# Fitting a nanobody to a CCA-adding enzyme

A protein surface that mixes charged side chains with exposed aromatic rings and glycine-containing loops poses an awkward chemical problem. A binder has to cover the nonpolar patches while making up for the water it strips from every charge and backbone group nearby. Here that surface belongs to the CCA tRNA nucleotidyltransferase from Cytophagales, and the binder is a nanobody.

Target sequence: MLKTIPEILNKLPGYSIFLKGVLTFKNQEYYIAGGAIRDLILNKSSNIKDIDIFVTQDIYDEVYFEKFVHYLNEFGKVEYGPYGSPRWFPNKGNLFYYDIVPYYKFNVGLGIENNINKILNQFDFTANAIAYDIKNNILLDPIDGIKDINNKILKAVRLDFPDSYISDKIKLSRLSALWFRFMHYSSKLNFVIEPLTLSWIKQNAHRIKELSTFEKYFFSPTINEDLLAVIEN

Starting nanobody: QVQLVESGGGLVQAGGTLKLSCAASGSISDFNSLAWYRQAPGKQRELVASITSDGRTSYADSVKGRFTISKDNAENTLYLRMNSLKPEDTAVYYCKAYIRYLLMKRDYWGQGTQVTVSS

The predicted pose of the binder on its target:
């Protein structure tokens, strides 16, 4: 597995240029995490349409991070503001992109963490909570997400997020956003929902009332009829 | 779902000016960024200009100094003022909105408005 990950990644648009940047700007750490790693493990790397890159630093240094982003912009185009999470498009006009998330821009209501294992512990489900350490060629799986991928299990990483609005402007509960993601991805991936996660989904069925708000900001979730039947009990 | 509707396109002579508008069905202040893209016949779509939620802007090299992106949060409208237009600017122009929370990210696209610059 670890020997084949670099070979697969090298086939992605712009990865060789990205890797040169990683190896030039060594005073921070770079991780691929989320859907791209999940799809790679599922042997569905052709489904990868974007890559989430998490960047951590021992000491906060936004100027150093911006030097890396400016390097990427020289070899493609970055859609960003000075303090936003940049998206790097290696080919002008191509929809494939690298979403570069500095640790201080990843806050899901539990605060900011500069450690990848703690960042993964704030993800939605275990199959998404896997990281590839680019510099060291190490696959990090602190929450047994690979086991759950292999068994096709949707299991929550945690369920203790604040039940408050995402923001003053996005009046959707954090737990409701999570609820809709569980409904959607269990259906989309055809994963069986782990029992404690399923119990939480049933206890939170009232959140379906926020569907129009979720759709306003994000997407229309796919929900299989079998799952609807279970919720209605 | 957010709907984006572009307007203000048309035919203009080289050296002319146009102002494109993009009306949103929801609050544009909710988005991480808004952008204009363009696509000429037979070519790949390209980023023209972007603006973040806090008002910072970025431009493609080919339009820098000639185009200005702006937004009006009260009117939920994104603008592109295009000065010193060239035939090379002929394209369909698309409005785009981007939102992100956790691992959720969504691009919303308008249907486009045609801009034609005659020599």
């Amino acid at each position: 597995m670890l020997k084949t990950i670099p070979e697969i990644l090298n086939k992605l648009p712009g990865y060789s240029i990205f890797l040169k940047g990683v190896l030039t700007f060594k005073n921070q750490e770079y991780y691929i995490a989320g859907g791209a790693i999940r799809d790679l493990i599922l042997n569905k790397s052709s489904n990868i349409k974007d890559i989430d890159i998490f960047v951590t630093q021992d000491i906060y240094d936004e100027v150093y991070f911006e030097k890396f982003v400016h390097y990427l912009n020289e070899f493609g185009k970055v859609e960003y503001g000075p303090y936003g999470s940049p998206r790097w498009f290696p080919n002008k006009g191509n929809l494939f992109y690298y979403d570069i998330v500095p640790y201080y821009k990843f806050n899901v209501g539990l605060g900011i963490e500069n450690n990848i294992n703690k960042i993964l512990n704030q993800f939605d489900f275990t199959a998404n909570a896997i990281a590839y350490d680019i510099k060291n060629n190490i696959l990090l799986d602190p929450i047994d997400g690979i086991k759950d991928i292999n068994n096709k299990i949707l299991k929550a990483v945690r369920l203790d997020f604040p039940d408050s609005y995402i923001s003053d402007k996005i009046k959707l509960s954090r737990l409701s956003a999570l609820w809709f993601r569980f409904m959607h991805y269990s259906s989309k991936l055809n994963f069986v929902i782990e029992p404690l996660t399923l119990s939480w989904i049933k206890q939170n069925a009232h959140r379906i009332k926020e569907l129009s708000t979720f759709e306003k900001y994000f997407f229309s979730p796919t929900i299989n009829e079998d799952l609807l039947a279970v919720i209605e009990n | 779902q957010v709907q984006l509707v572009e307007s203000g396109g048309g035919l203009v002579q080289a050296g002319g000016t146009l102002k494109l508008s993009c009306a949103a069905s929801g609050s544009i202040s909710d988005f991480n960024s808004l952008a204009w893209y363009r696509q000429a016949p037979g070519k790949q779509r390209e980023l023209v200009a972007s603006i973040t939620s806090d008002g910072r802007t970025s431009y493609a090299d080919s339009v820098k100094g000639r185009f200005t992106i702006s937004k009006d949060n009260a009117e939920n409208t994104l603008y592109l003022r295009m000065n010193s237009l060239k035939p090379e600017d002929t394209a369909v122009y698309y409005c785009k909105a981007y939102i992100r929370y956790l691992l959720m990210k969504r691009d919303y696209w308008g249907q486009g408005t045609q801009v034609t610059v005659s020599s």

All structures and binding effects here come from computation rather than experiment. Residues are numbered sequentially along each chain, not by an antibody scheme.

## 1. S58W

S58W, in CDR2, is predicted to improve binding greatly. The starting nanobody has no reliable placement on the target, whereas this mutant settles with its indole against the target's Gly81 and Pro82. A broad, flat ring probably suits the exposed backbone and proline ring there. The substitution is kept.

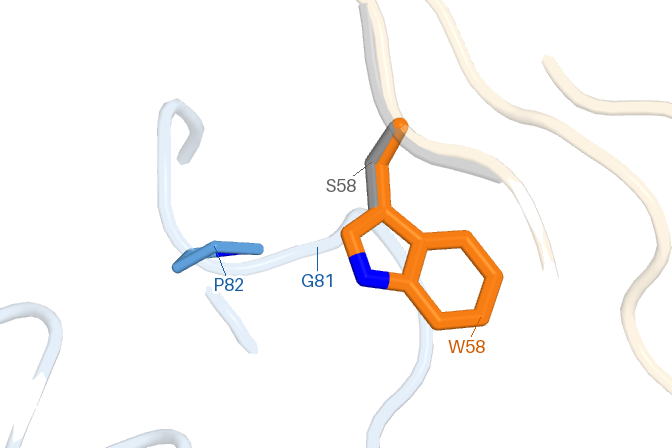
S58W beside target Gly81 and Pro82, with the old binder laid onto the new pose, the old side chain gray, the new one orange and target residues blue. These views use one predicted model apiece and draw its polar contacts as dashes; the description keeps to bonds found in a majority of the models.

## 2. L103G

With L103G in CDR3, the nanobody is predicted to bind far more weakly. Its Leu103 rests against target Phe123 and Asn128, and with glycine no dependable pose remains. Lost nonpolar contact and a more flexible loop could both contribute, and leucine stays.

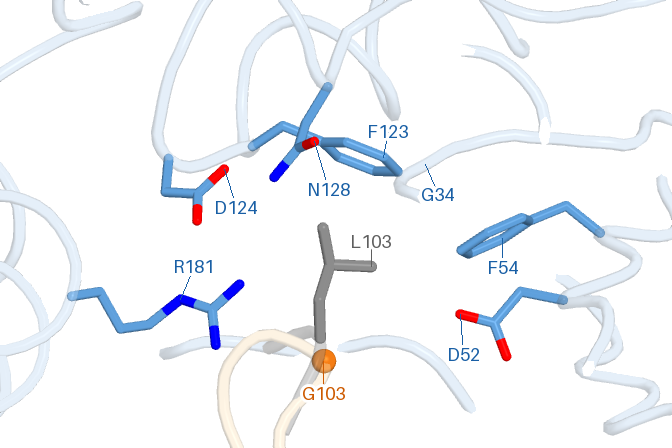
L103G among target residues including Phe54, Phe123 and Asn128.

## 3. L102G

L102G, one position earlier, is predicted to improve binding and is carried forward. The binder's Leu102 lies against target Val108 and Phe123, while glycine only grazes target Phe106 and Val108. Elsewhere, binder Phe31 gains contact with target Tyr217, though contacts with target Ile170 and Ala177 are lost. Since local packing decreases, the benefit may come from letting the loop settle differently.

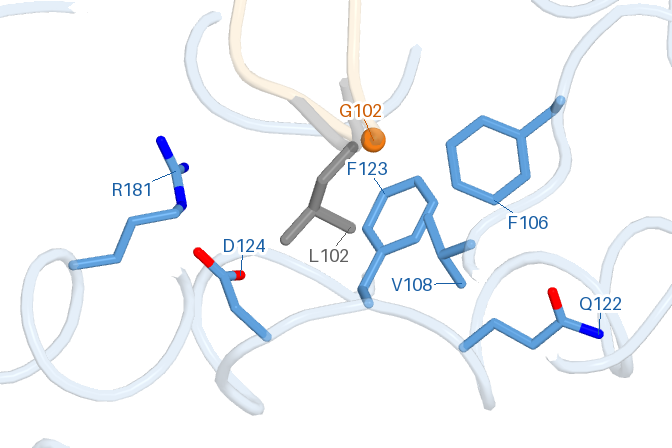
L102G near target Phe106, Val108 and Phe123.

## 4. L103S + D107Y + Y108I

The CDR3 mutant L103S + D107Y + Y108I is predicted to bind much more weakly and is dropped. In the best design so far, binder Asp107 hydrogen-bonds to target Tyr80 and pairs with target Arg87, while binder Tyr108 bonds to the backbone of target Lys216 and Tyr217. The mutant replaces both, along with its Leu103, and cannot be placed reliably. The blame cannot be divided, although losing that leucine was already costly in L103G.

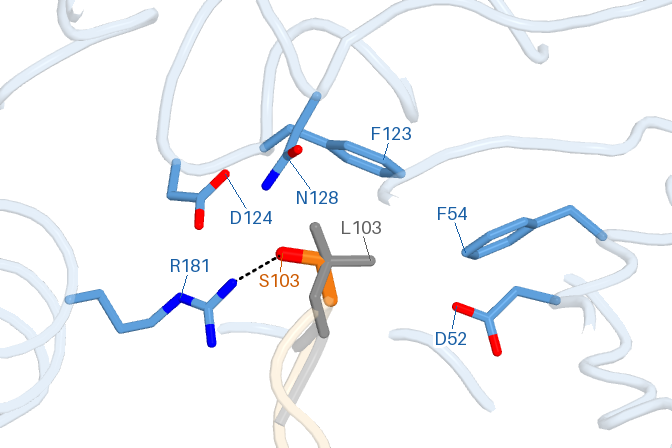
L103S with target Phe54, Phe123 and Asn128 among its surroundings.

## 5. R106L

R106L, also in CDR3, is predicted to impair binding severely, so arginine stays. The binder's Arg106 both leans on target Phe218 and hydrogen-bonds to its backbone. Leucine touches target Tyr217 and Phe218 but loses the bond, and binder Ser27 and Phe31 let go of that tyrosine. Nonpolar contact alone seems a poor replacement.

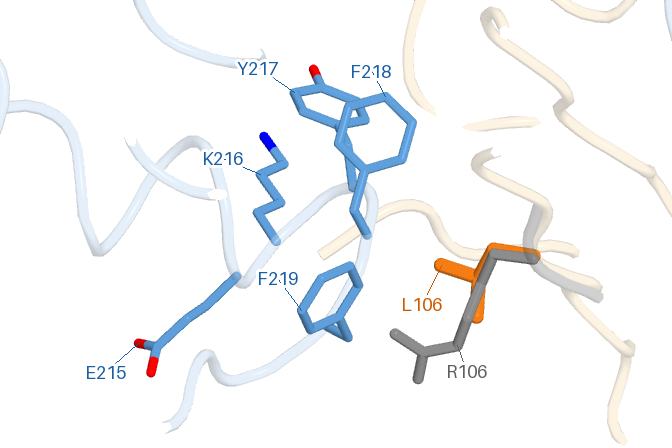
R106L beside the target stretch from Glu215 to Phe219.

## 6. F31N + S33L + R106E

Predicted binding is far weaker for F31N + S33L + R106E, which is discarded. In CDR1, Phe31 and Ser33 contact target Tyr217 and Tyr80 respectively, whereas Asn31 only brushes target Pro82 and Leu33 finds no consistent partner. In CDR3, Glu106 lies against target Phe218 and Phe219 without arginine's backbone bond. The whole pose shifts, and no one substitution can be singled out.

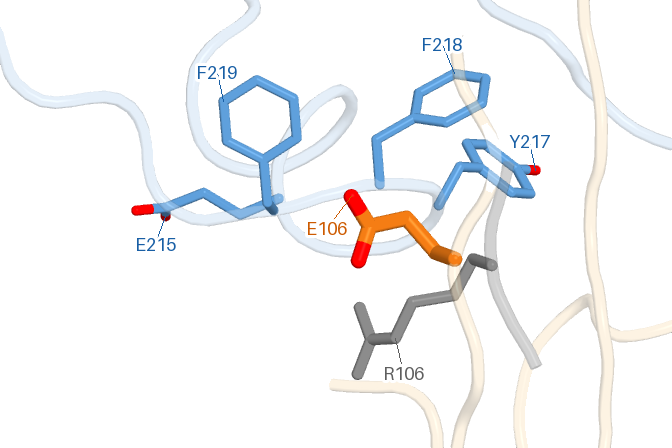
R106E near target Glu215, Tyr217, Phe218 and Phe219.

## 7. Y98S + Y101F + D107S

Y98S + Y101F + D107S is predicted to impair binding heavily and is not kept. In CDR3, Tyr98 normally covers target Tyr80, Ser85 and Arg87, while Tyr101 sits among target Val108, Ile166, Arg174 and Phe218 and hydrogen-bonds to the valine's backbone. The mutant sheds a ring, a hydroxyl and the charge of its Asp107 all at once. It has no credible pose from which to separate their effects.

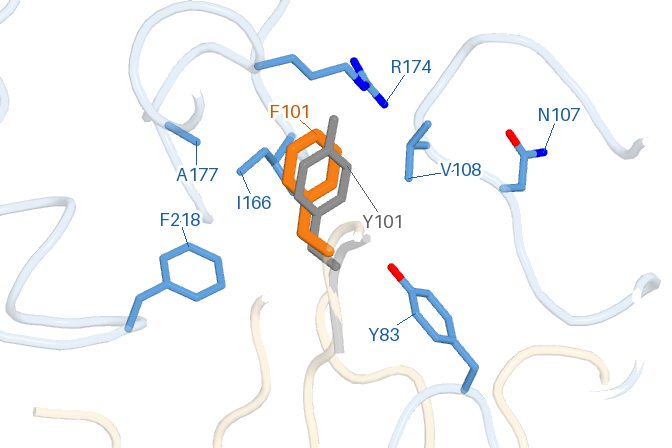
Y101F among target residues including Val108, Ile166, Arg174 and Phe218.

## 8. G26D

G26D, in CDR1, leaves predicted binding about the same. Where glycine hardly reaches target Lys216 and Tyr217, aspartate forms a salt bridge with the first and a hydrogen bond with the second. Binder Ser27 and Phe31 lose their contacts with that tyrosine, however, which may cancel the gain. The best design so far is unchanged.

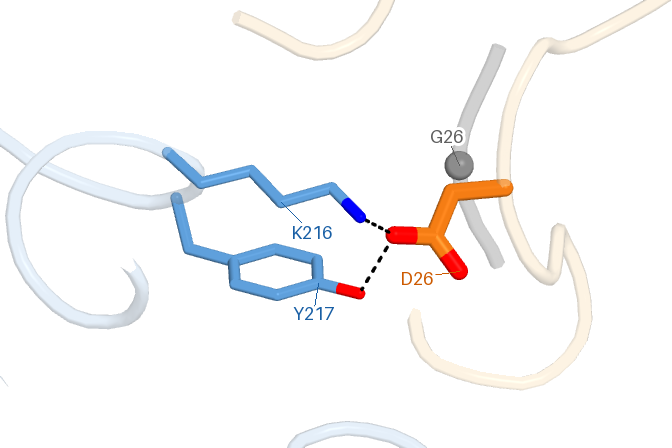
G26D beside target Lys216 and Tyr217.

## 9. Y108M

The Y108M mutant, altered at the end of CDR3, is predicted to bind more tightly and becomes the best design so far. Tyrosine hydrogen-bonds to the backbone of target Lys216 and Tyr217, yet methionine makes no persistent target contact. Binder Asp30 regains contact with target Ile170, but the contacts do not really explain the gain.

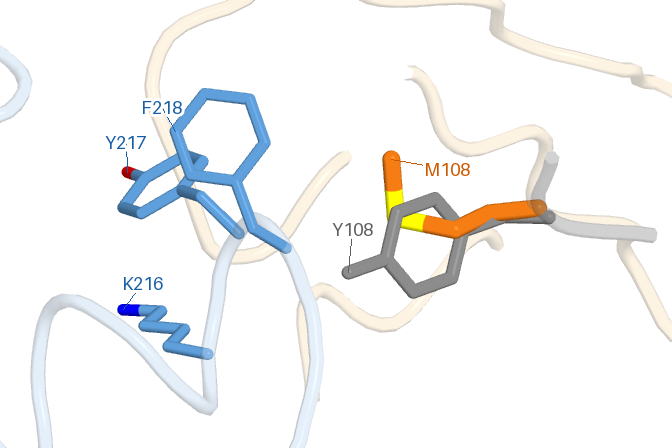
Y108M near target Lys216, Tyr217 and Phe218.

## 10. F31N

On its own, F31N is predicted to impair binding sharply, and phenylalanine is retained. Its ring lies against target Tyr217, while asparagine has no lasting partner. Binder Val2 also leaves that tyrosine, and binder Asp30 trades target Ser167 and Ile170 for Lys169. Because G26D loses the same ring contact without a net penalty, the phenylalanine may also help shape CDR1.

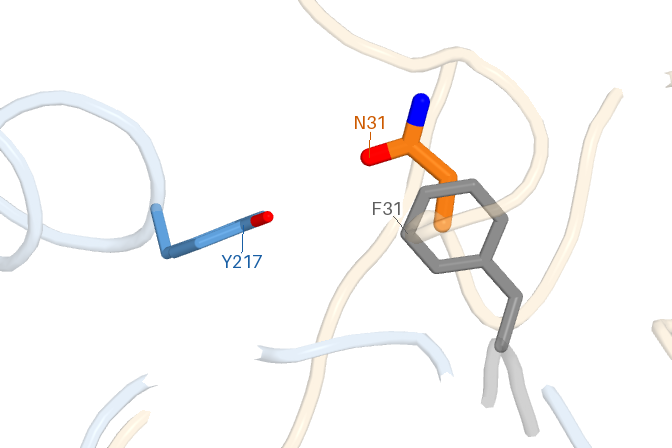
F31N with target Tyr217.

## 11. G26D + S29T + D30T

Together, the CDR1 substitutions G26D + S29T + D30T are predicted to improve binding, and all are kept. Binder Asp26 again engages target Lys216 and Tyr217, and position 29 still only skims target Lys169. Binder Thr30 gives up aspartate's hydrogen bond to target Ser167 but touches target Tyr217 as well as Ile170. Binder Ile99 gains those same two partners, and binder Trp58 reaches target His70. G26D alone was neutral in an earlier background, so the gain may depend on the combination.

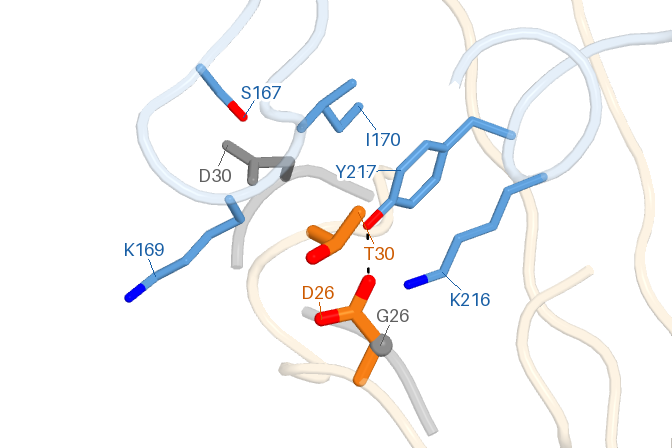
D30T and G26D with target Ser167, Lys169, Ile170, Lys216 and Tyr217.

## 12. W58Q

W58Q is predicted to impair binding, so tryptophan remains. By now the indole spans target His70, Asn73, Tyr80, Gly81 and Pro82, whereas glutamine makes only glancing contact from target Val78 to Gly81. A small, flexible amide apparently cannot cover this patch as a ring does.

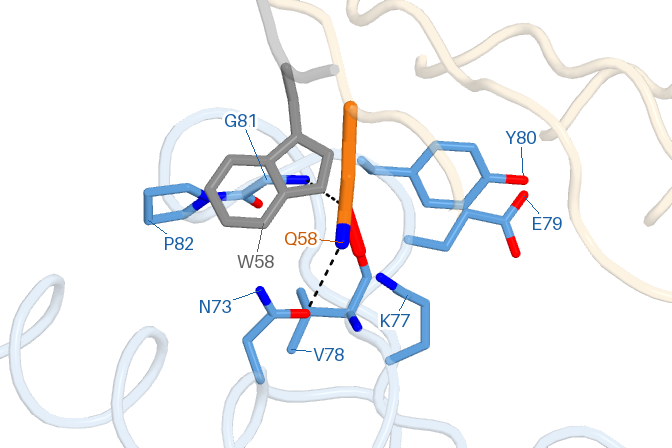
W58Q beside target Asn73 and the stretch from Lys77 to Pro82.

## 13. Y101E

With Y101E in CDR3, the nanobody is predicted to bind more weakly, and the substitution is dropped. Glutamate keeps contact with target Ile166 and Phe218 and forms a salt bridge with target Arg174, but loses both packing and backbone bonding at target Val108. The new charge pair probably does not repay those losses and the cost of desolvating a carboxylate among nonpolar neighbours.

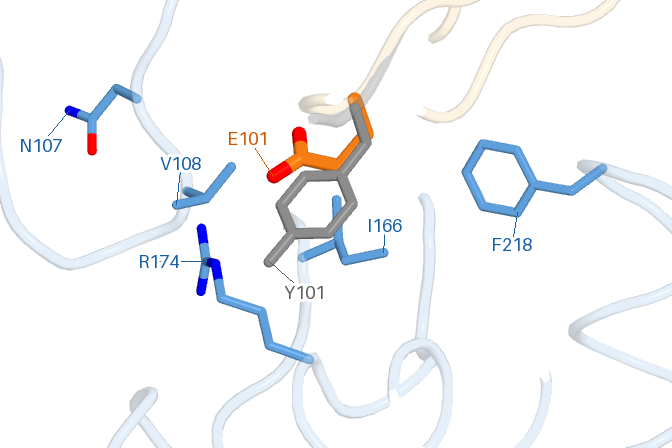
Y101E with target Val108, Ile166, Arg174 and Phe218.

## 14. R56M + W58Y + M108F

R56M + W58Y + M108F makes little difference to predicted binding and is not adopted. In CDR2, Met56 still touches target Tyr83, losing arginine's salt bridge to target Glu62 but also its closeness to the like charge of target Lys105. Binder Tyr58 covers target Gly81, Pro82 and Tyr83, and binder Phe108 meets target Tyr217, as methionine now does. Each change may be tolerated, or their effects may offset one another.

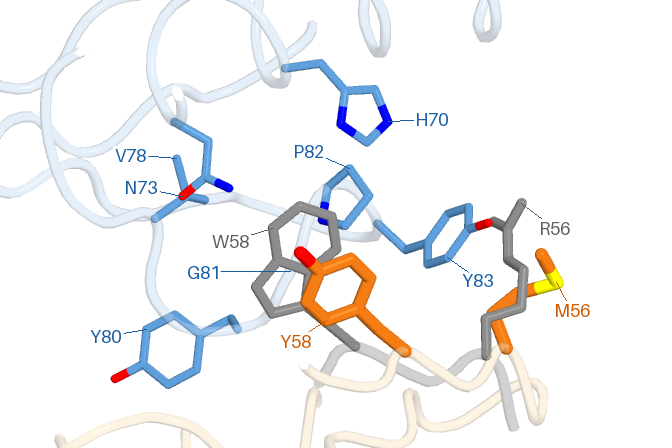
W58Y and R56M near target His70, Asn73 and the loop from Tyr80 to Tyr83.

## 15. W58K + R106L + M108Y

Much weaker binding is predicted for W58K + R106L + M108Y, which is set aside. Binder Lys58 replaces the indole's broad contact with a hydrogen bond to the backbone of target Val78. Binder Leu106 loses arginine's bonds to the backbone of target Glu215 and Phe218, while binder Tyr108 recovers its earlier backbone bonds. R106L was damaging alone and M108Y reverses a gain, so several causes are plausible.

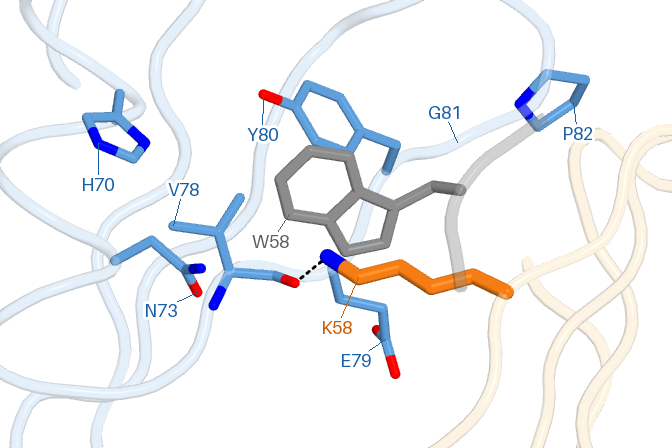
W58K beside target His70, Asn73 and the stretch from Val78 to Pro82.

## 16. Y98T + R100L + G102V

The CDR3 mutant Y98T + R100L + G102V is predicted to bind far more weakly and is discarded. Binder Arg100 forms salt bridges with target Asp52 and Asp99, whereas leucine merely brushes target Gly84 and Ser85. Binder Thr98 keeps target Tyr80 but loses Ser85, and binder Val102 presses against target Phe106 and Val108. Taking a positive charge from the acidic patch is a likely cost, though it is not tested alone.

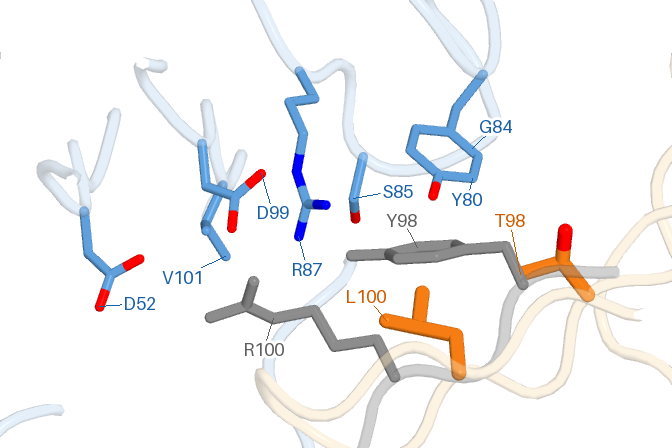
R100L and Y98T with target residues including Asp52, Tyr80, Ser85 and Asp99.

## 17. R106Y

R106Y is predicted to impair binding greatly, and arginine is kept. Tyrosine still meets target Phe218, but loses contact with target Tyr217 and the hydrogen bonds to the backbone of target Glu215 and Phe218. As with leucine and glutamate, the missing feature seems to be a long side chain that donates hydrogen bonds to backbone carbonyls.

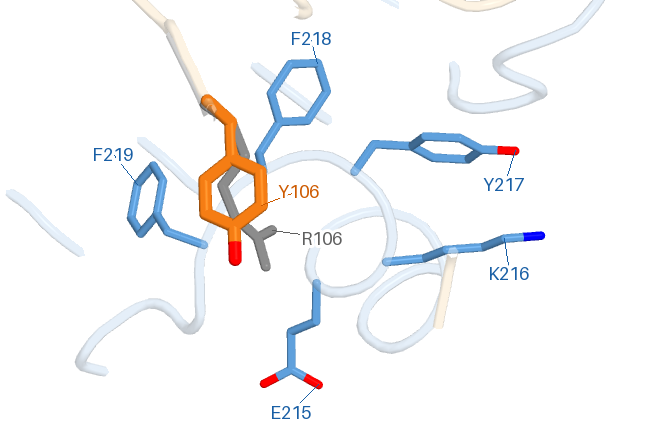
R106Y beside the target stretch from Glu215 to Phe219.

## What this target wants from a binder

The best design overall carries G26D + S29T + D30T + S58W + L102G + Y108M. It has a confidently modelled interface and is predicted to bind far more tightly than the starting nanobody.

Final sequence: QVQLVESGGGLVQAGGTLKLSCAASDSITTFNSLAWYRQAPGKQRELVASITSDGRTWYADSVKGRFTISKDNAENTLYLRMNSLKPEDTAVYYCKAYIRYGLMKRDMWGQGTQVTVSS

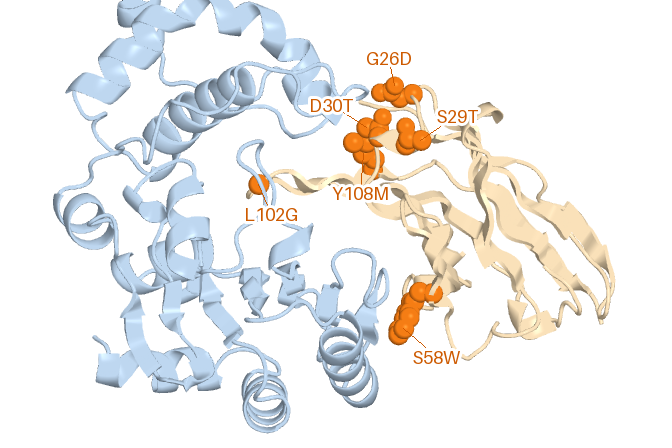
The final complex, with the target pale blue, the binder pale orange and the side chains that differ from the start as orange spheres.

In CDR2, the predictions favor a broad aromatic ring at position 58, over target Gly81 and Pro82. Tryptophan has the clearest support, and tyrosine is tolerated in one combination.

CDR3 carries most of the modelled interface. Single substitutions there favor Leu103 against target Phe123, Tyr101 reaching the backbone of target Val108, and Arg106 bonding to the backbone around target Phe218. They also favor glycine over leucine at binder position 102 and methionine over tyrosine at 108. Charge pairing looks useful but is never isolated in this loop's native contacts: binder Arg100 and Lys105 face target Asp52 and Asp99, and binder Asp107 faces target Arg87. In CDR1, the predictions favor keeping Phe31 and introducing Asp26, Thr29 and Thr30 together.

They argue against shrinking binder Leu103, replacing the rings at binder positions 31, 58 or 101 with smaller polar groups, and trading the hydrogen bonds of binder Arg106 for packing alone.